Mutating a minibinder against a Polaromonas outer membrane barrel

The target was an outer membrane beta-barrel protein from Polaromonas.

Target sequence: MKKVFLAGAIAAAFVAMPASAQWYIGGGVGSSSIRGVDGTVAPFTLTGGDSSKASVKIYGGYQITPNWGVEAQYSDLGNRDLAVRDATGALVGTGSLKASQYSVAGTGTLPLSSNFSLFGKLGISSNHGKVSSVGNSGTKTSPMIGIGVAYNFTPQLAVRFEYEDFGKFNDNNRVSGTAIRGDNYGISLKYAF

Starting minibinder: DHDQDQDQDQEQREKIKKIMELFLKKAAEFQKKVDENGGDEDKNLKYAIEFLASFLKDALPIQ

Folding the sequences together gives this model.
Amino acid sequence: MKKVFLAGAIAAAFVAMPASAQWYIGGGVGSSSIRGVDGTVAPFTLTGGDSSKASVKIYGGYQITPNWGVEAQYSDLGNRDLAVRDATGALVGTGSLKASQYSVAGTGTLPLSSNFSLFGKLGISSNHGKVSSVGNSGTKTSPMIGIGVAYNFTPQLAVRFEYEDFGKFNDNNRVSGTAIRGDNYGISLKYAF
Amino acid sequence: DHDQDQDQDQEQREKIKKIMELFLKKAAEFQKKVDENGGDEDKNLKYAIEFLASFLKDALPIQ
Repeated sequence: MKKVFLAGAIAAAFVAMPASAQWYIGGGVGSSSIRGVDGTVAPFTLTGGDSSKASVKIYGGYQITPNWGVEAQYSDLGNRDLAVRDATGALVGTGSLKASQYSVAGTGTLPLSSNFSLFGKLGISSNHGKVSSVGNSGTKTSPMIGIGVAYNFTPQLAVRFEYEDFGKFNDNNRVSGTAIRGDNYGISLKYAF
Repeated sequence: DHDQDQDQDQEQREKIKKIMELFLKKAAEFQKKVDENGGDEDKNLKYAIEFLASFLKDALPIQ
């Protein structure tokens, strides 16, 4: 096989590559909600964990076609102050819960107009919680889903508004009787290059 | 990852810088509201929508 033919085939494949194939990075803020922390195991009641807190995220990905891509993300889901009270209501303990996640997801994008898109994410999230008062931490891998809209200021710069369900942070919460779960409403800037 | 379009890159970087600075200002205001409201998810969603609307209103003239 001649080198000219192989070079031509490679060049033709490269020219056929979608114009929208791009790497991107992004970051933003949001409001995370954690649930399934609070509860009562007599005589003690735990409060403060089931709440919404400011969150911060960063992400990077590759848009393979106009409609499909892959994305990795890290989120700091905030810090929640915990209180433990006895049956009389007296404060008998305090602590904090720090929550975070890493995820890898496939993305789907539906252009609605020249500047607006709807998008979704499906993947896995490694969800991490740390209780500072005892130095204890745990990690749970869970399926995750996200859905959102994007507005493009330029071909390279977009703002996203997104809801993400990260799933479970654990299996074994005796206080609440259910798994700890987390989600997020986020707003971010995405820079494609 | 290429340097060949420096003039276009410079103009776009200045737009991006302005929009990013605006985003950071609005994001800080949003974070403060979320931190002050005692964990109310419905109010935080409202604040997120207001952030987005305010940011878009101020950012669109820059592009």

Every structure and every effect on binding described here was predicted by computer, and none was measured.

The first trial changed isoleucine 16, in the binder's first helix, to tyrosine, and it ranked lower than the starting design, which remained the baseline. Ile16 had rested against the target's Leu157 and Tyr191. The variant could not be placed reliably, so there were no new contacts to explain the drop.

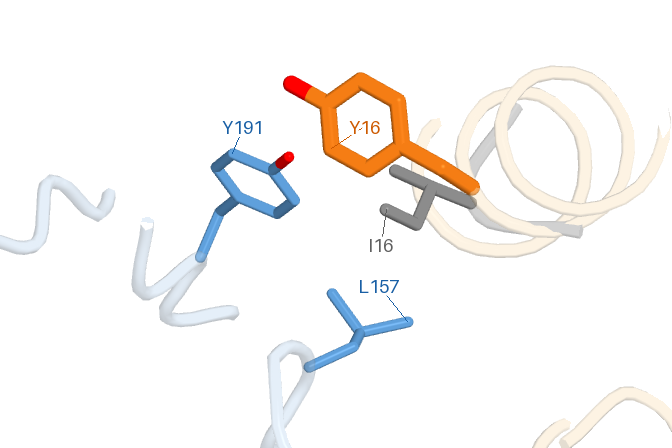
Isoleucine 16 to tyrosine, overlaid on the earlier pose, with the old side chain in gray, the new one in orange and target residues Leu157 and Tyr191 in blue. Dashes in these pictures mark polar contacts in a single prediction; the text goes by what most predictions agree on, which may be fewer bonds.

Asparagine 44 to methionine, in the second helix, scored above the baseline and was carried forward. Asn44 had hydrogen bonded to the target's Ser31. Methionine gave up that bond but touched both Ser31 and Ser52, while the binder's Asp35 and Gly38 gained hydrogen bonds to the target backbone at Ala54 and Ser52. A closer fit in this region may have outweighed the lost bond.

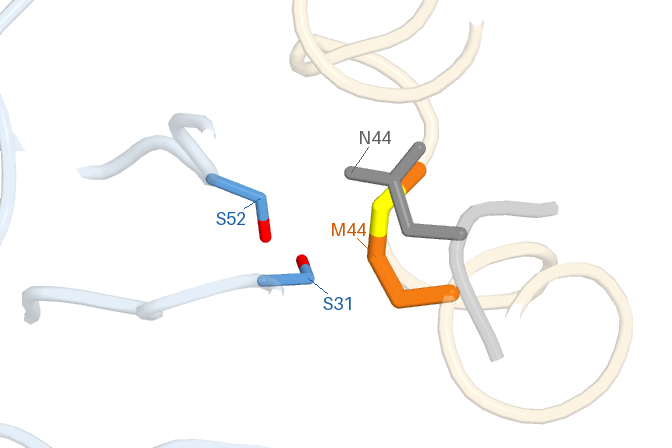
Asparagine 44 to methionine, beside target Ser31 and Ser52.

Leucine 56 to asparagine, further along the second helix, ranked far lower. Leu56 had lain against the target's Phe153, and without it the binder's position became uncertain. A polar amide was probably a poor partner for that aromatic ring.

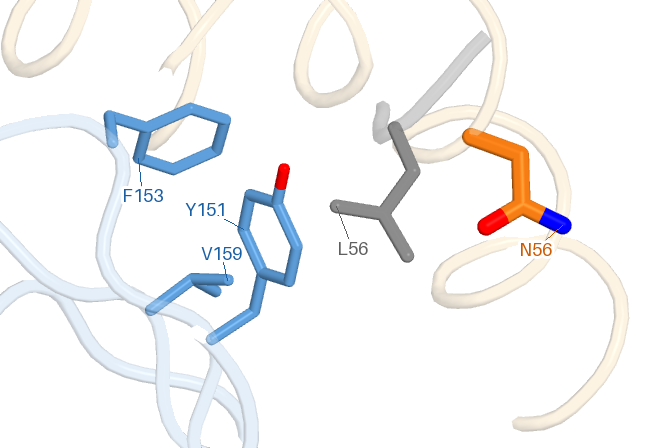
Leucine 56 to asparagine, overlaid on the earlier pose near target Tyr151, Phe153 and Val159.

Next came alanine 27 to leucine in the first helix, which scored far below the baseline. Ala27 had sat against the target's Val29, and the variant gave no dependable complex. Alanine lets a helix approach a surface closely, so leucine may have been too bulky.

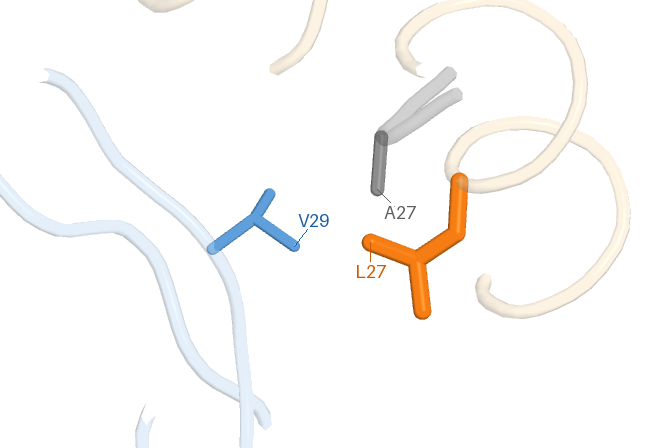
Alanine 27 to leucine, beside target Val29.

The fifth trial paired alanine 27 to tyrosine with aspartate 35 to lysine, both in the first helix, and ranked far lower. No trustworthy placement emerged. Tyrosine could have crowded the target's Val29, and lysine could have broken the hydrogen bond from Asp35 to the target's Ala54 backbone, but the two effects could not be separated.

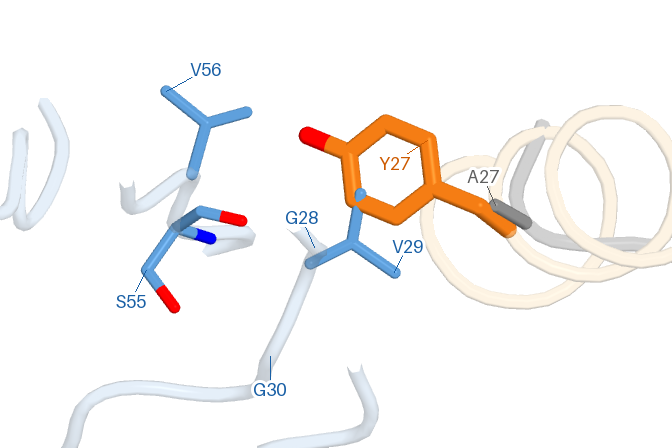
Alanine 27 to tyrosine, overlaid on the earlier pose near target Gly28, Val29 and Val56.

Changing methionine 20 to tyrosine put the design far below the baseline. From the first helix, Met20 had touched the target's Leu189. A rigid ring may not have fitted where a flexible chain did, though the predicted complex was too uncertain to tell.

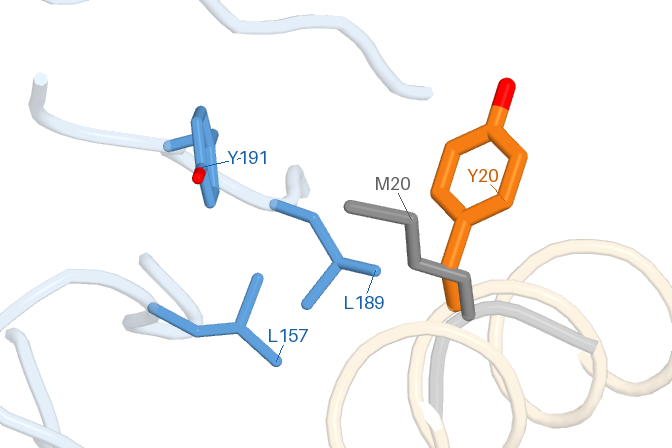
Methionine 20 to tyrosine, overlaid on the earlier pose near target Leu157, Leu189 and Tyr191.

Leucine 52 to tryptophan, in the middle of the second helix, ranked much lower. Leu52 had nestled against the target's Val159 and Phe161, whereas the variant had no well-defined position. Both side chains are hydrophobic, which suggested a problem of size or shape.

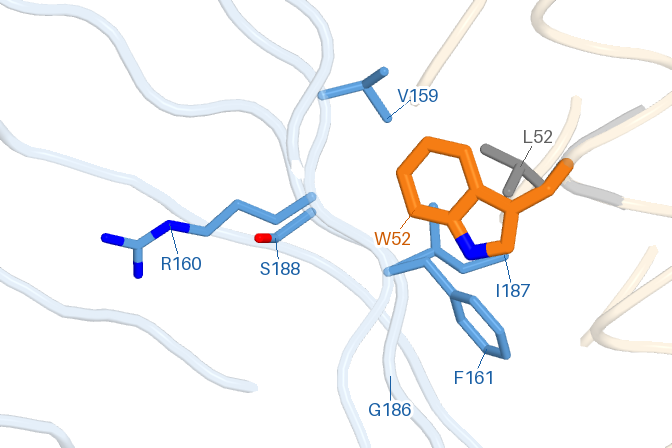
Leucine 52 to tryptophan, overlaid on the earlier pose near target Val159, Phe161 and Ile187.

With glutamine 12 changed to lysine in the first helix, the design scored far below the baseline. Gln12 had touched the target's Thr154 at one end of the interface. The binder could no longer be placed with confidence, and that modest contact did not explain so large a fall.

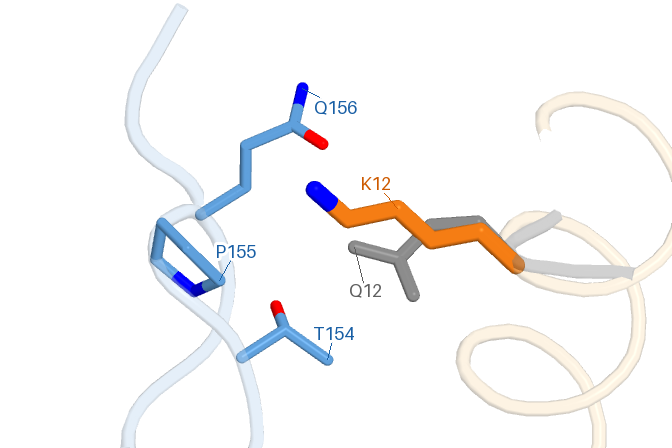
Glutamine 12 to lysine, overlaid on the earlier pose near target Thr154, Pro155 and Gln156.

The ninth trial combined methionine 44 to asparagine with phenylalanine 51 to glutamine, and it ranked far lower. Besides undoing the earlier mutation, it removed a second-helix ring that had covered the target's Val29 and Ile187. The resulting complex was unreliable, and either change could have contributed.

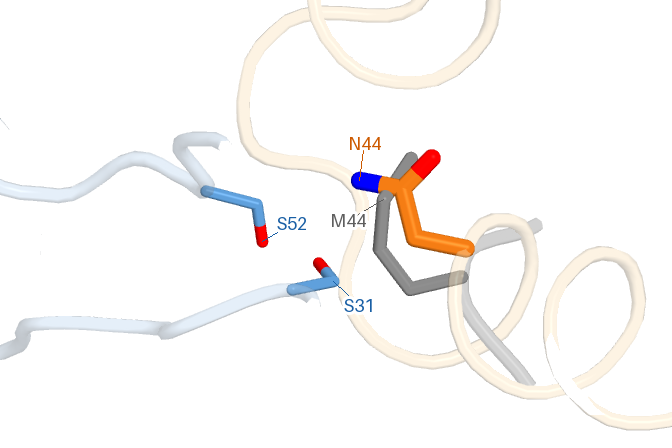
Methionine 44 to asparagine, overlaid on the earlier pose near target Ser31 and Ser52.

Leucine 60 to phenylalanine, late in the second helix, scored far below the baseline. Leu60 had leaned on the target's Tyr151 and Phe153. Aromatic rings can pair well, but this variant found no convincing placement, perhaps because leucine's branched shape fitted better.

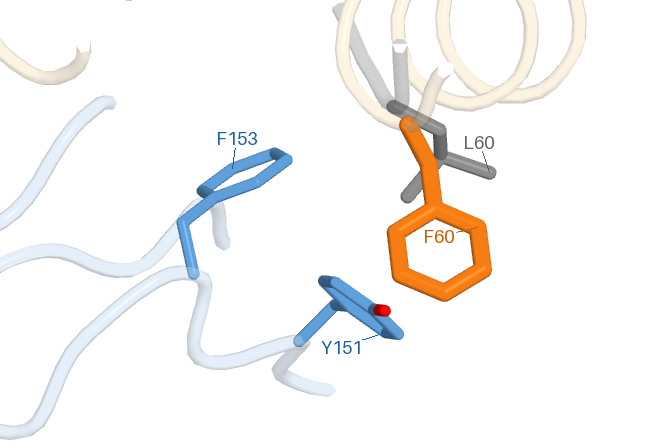
Leucine 60 to phenylalanine, beside target Tyr151 and Phe153.

Phenylalanine 51 to glutamine was then tried alone and ranked lower. The binder took up a different position, where Gln51 only grazed the target's Leu122. This suggested that the ring's hydrophobic contact with target Val29 and Ile187 had helped hold the binder at its site.

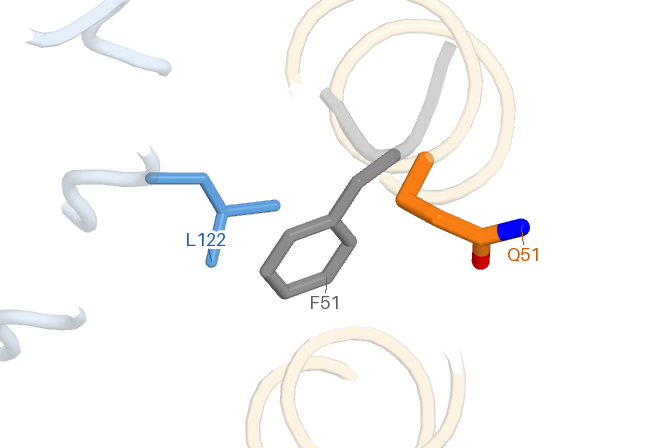
Phenylalanine 51 to glutamine near target Leu122, with the old binder overlaid on the new pose.

Alanine 48 to methionine, in the second helix, scored below the baseline. Ala48 had touched the target's Phe161, while methionine reached Gly30, Gly186 and Ile187. In the binder's other helix, Gln31 lost contact with target Val29 and Ala54, and Val34 with target Ser31. The longer side chain may have made room for itself at that helix's expense.

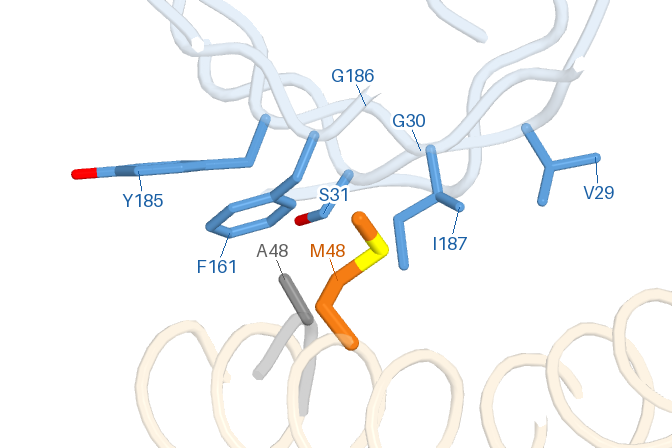
Alanine 48 to methionine, among target Gly30, Phe161, Gly186 and Ile187.

The thirteenth trial repeated isoleucine 16 to tyrosine, now with Met44 present, and it ranked far higher, becoming the baseline. Here Ile16 had touched only the target's Leu157. Tyr16 lay against Leu157, Tyr191 and Thr154 and hydrogen bonded to Thr154, so a ring with a polar tip appeared to suit this partly hydrophobic, partly polar spot. The contacts did not explain why the same mutation had fared differently in the first trial.

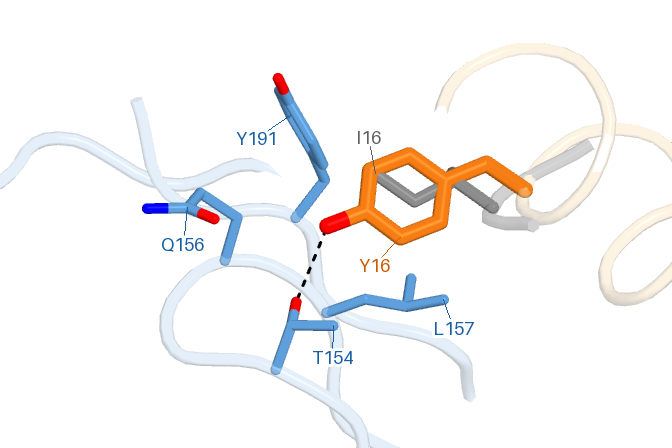
Isoleucine 16 to tyrosine, among target Thr154, Gln156, Leu157 and Tyr191.

Glutamate 41 to arginine together with methionine 44 to asparagine, both in the second helix, scored above the baseline, and both mutations were kept. Arg41 preserved glutamate's hydrogen bond to the target's Ser33 and added a salt bridge to Asp183, a negative charge that Glu41 had sat near in the starting design. Asn44 regained its hydrogen bond to target Ser31, and Tyr16 gained one to target Gln156, although the bonds from the binder's Asp35 and Gly38 disappeared. Matching opposite charges was a plausible reason for the gain, but arginine was never tested alone.

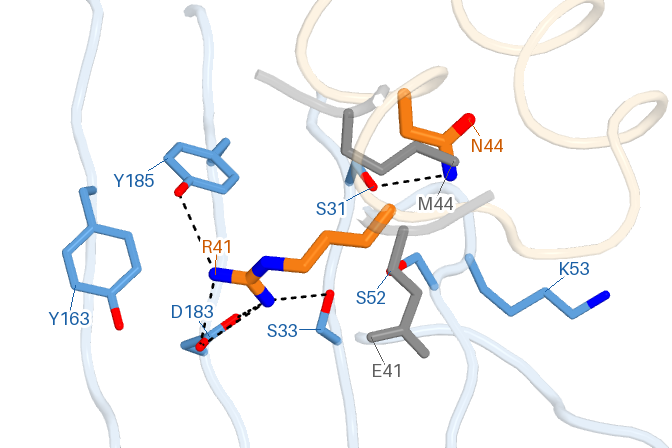
Glutamate 41 to arginine and methionine 44 to asparagine, near target Ser31, Ser33, Ser52 and Asp183.

Glutamine 12 to histidine with glutamine 31 to leucine, both in the first helix, ranked lower. Position 12 traded a faint contact with the target's Thr154 for an equally faint one with Gln156. Leu31 still touched target Val29 and added Ala54, while the binder's Gln63 lost contact with Thr154. These small shifts offered no clear explanation.

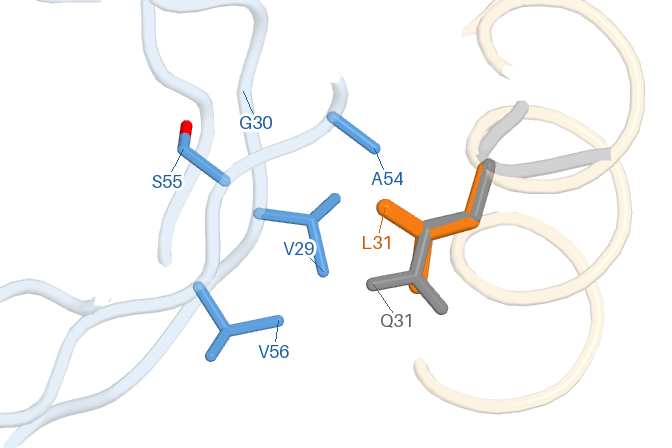
Glutamine 31 to leucine, near target Val29 and Ala54.

Another pair, leucine 45 to methionine and leucine 56 to arginine in the second helix, scored far below the baseline. Leu45 had met the target's Tyr185, and Leu56 its Tyr151 and Phe153, but the variant's placement was doubtful. A charge on that aromatic patch was a likely cost, in line with the asparagine tried at position 56, though methionine may also have played a part.

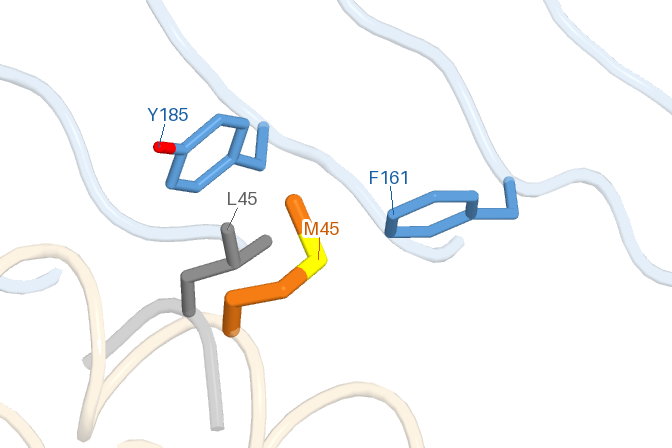
Leucine 45 to methionine, beside target Phe161 and Tyr185.

Phenylalanine 51 to tyrosine ranked far lower. The ring stayed on the target's Ile187 but lost Val29, and the binder's Gln63 parted from target Thr154. As with glutamine at position 51, a polar group seemed poorly suited to this hydrophobic surface.

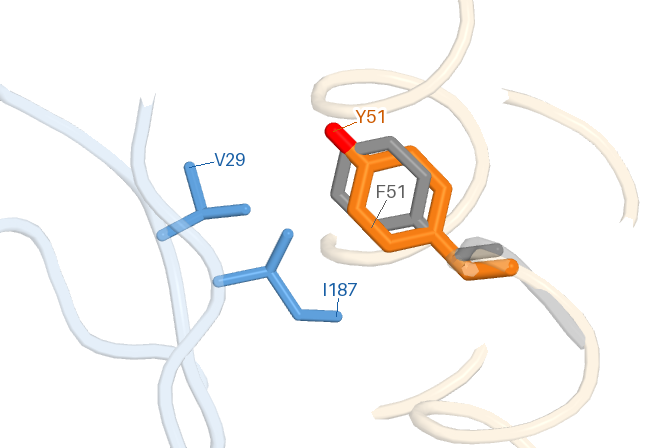
Phenylalanine 51 to tyrosine, beside target Val29 and Ile187.

The best design came from the fourteenth trial. It ranked far higher than the start and had a confidently predicted interface. Because position 44 had returned to asparagine, its only net mutations were isoleucine 16 to tyrosine and glutamate 41 to arginine.

Final minibinder: DHDQDQDQDQEQREKYKKIMELFLKKAAEFQKKVDENGGDRDKNLKYAIEFLASFLKDALPIQ

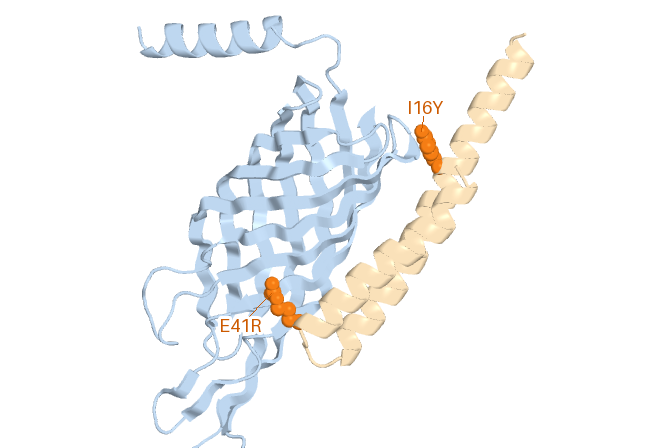
The whole final complex, with the target in pale blue, the binder in pale orange and the side chains that differ from the start as orange spheres.

Against this target, the predictions favored two helices laying a hydrophobic face across the barrel's strands. The binder's Phe23, Ala27, Phe30 and Phe51 covered the region around target Val29 and Ile187, while its Leu52, Phe55, Leu56 and Leu60 covered target Tyr151, Phe153, Val159 and Phe161. Polar contacts were favored at the ends of that face. At one end, Tyr16 offered a ring to target Leu157 and Tyr191 and hydrogen bonds to Thr154 and Gln156, though it helped in only one of its two trials. At the other, Arg41 paired with target Asp183, accompanied by Asn44 on target Ser31.

The predictions argued against larger side chains at binder positions 20, 27, 48, 52 and 60, against lysine at 12, and against polar or charged groups at 51 and 56, where phenylalanine and leucine remained the preferred choices.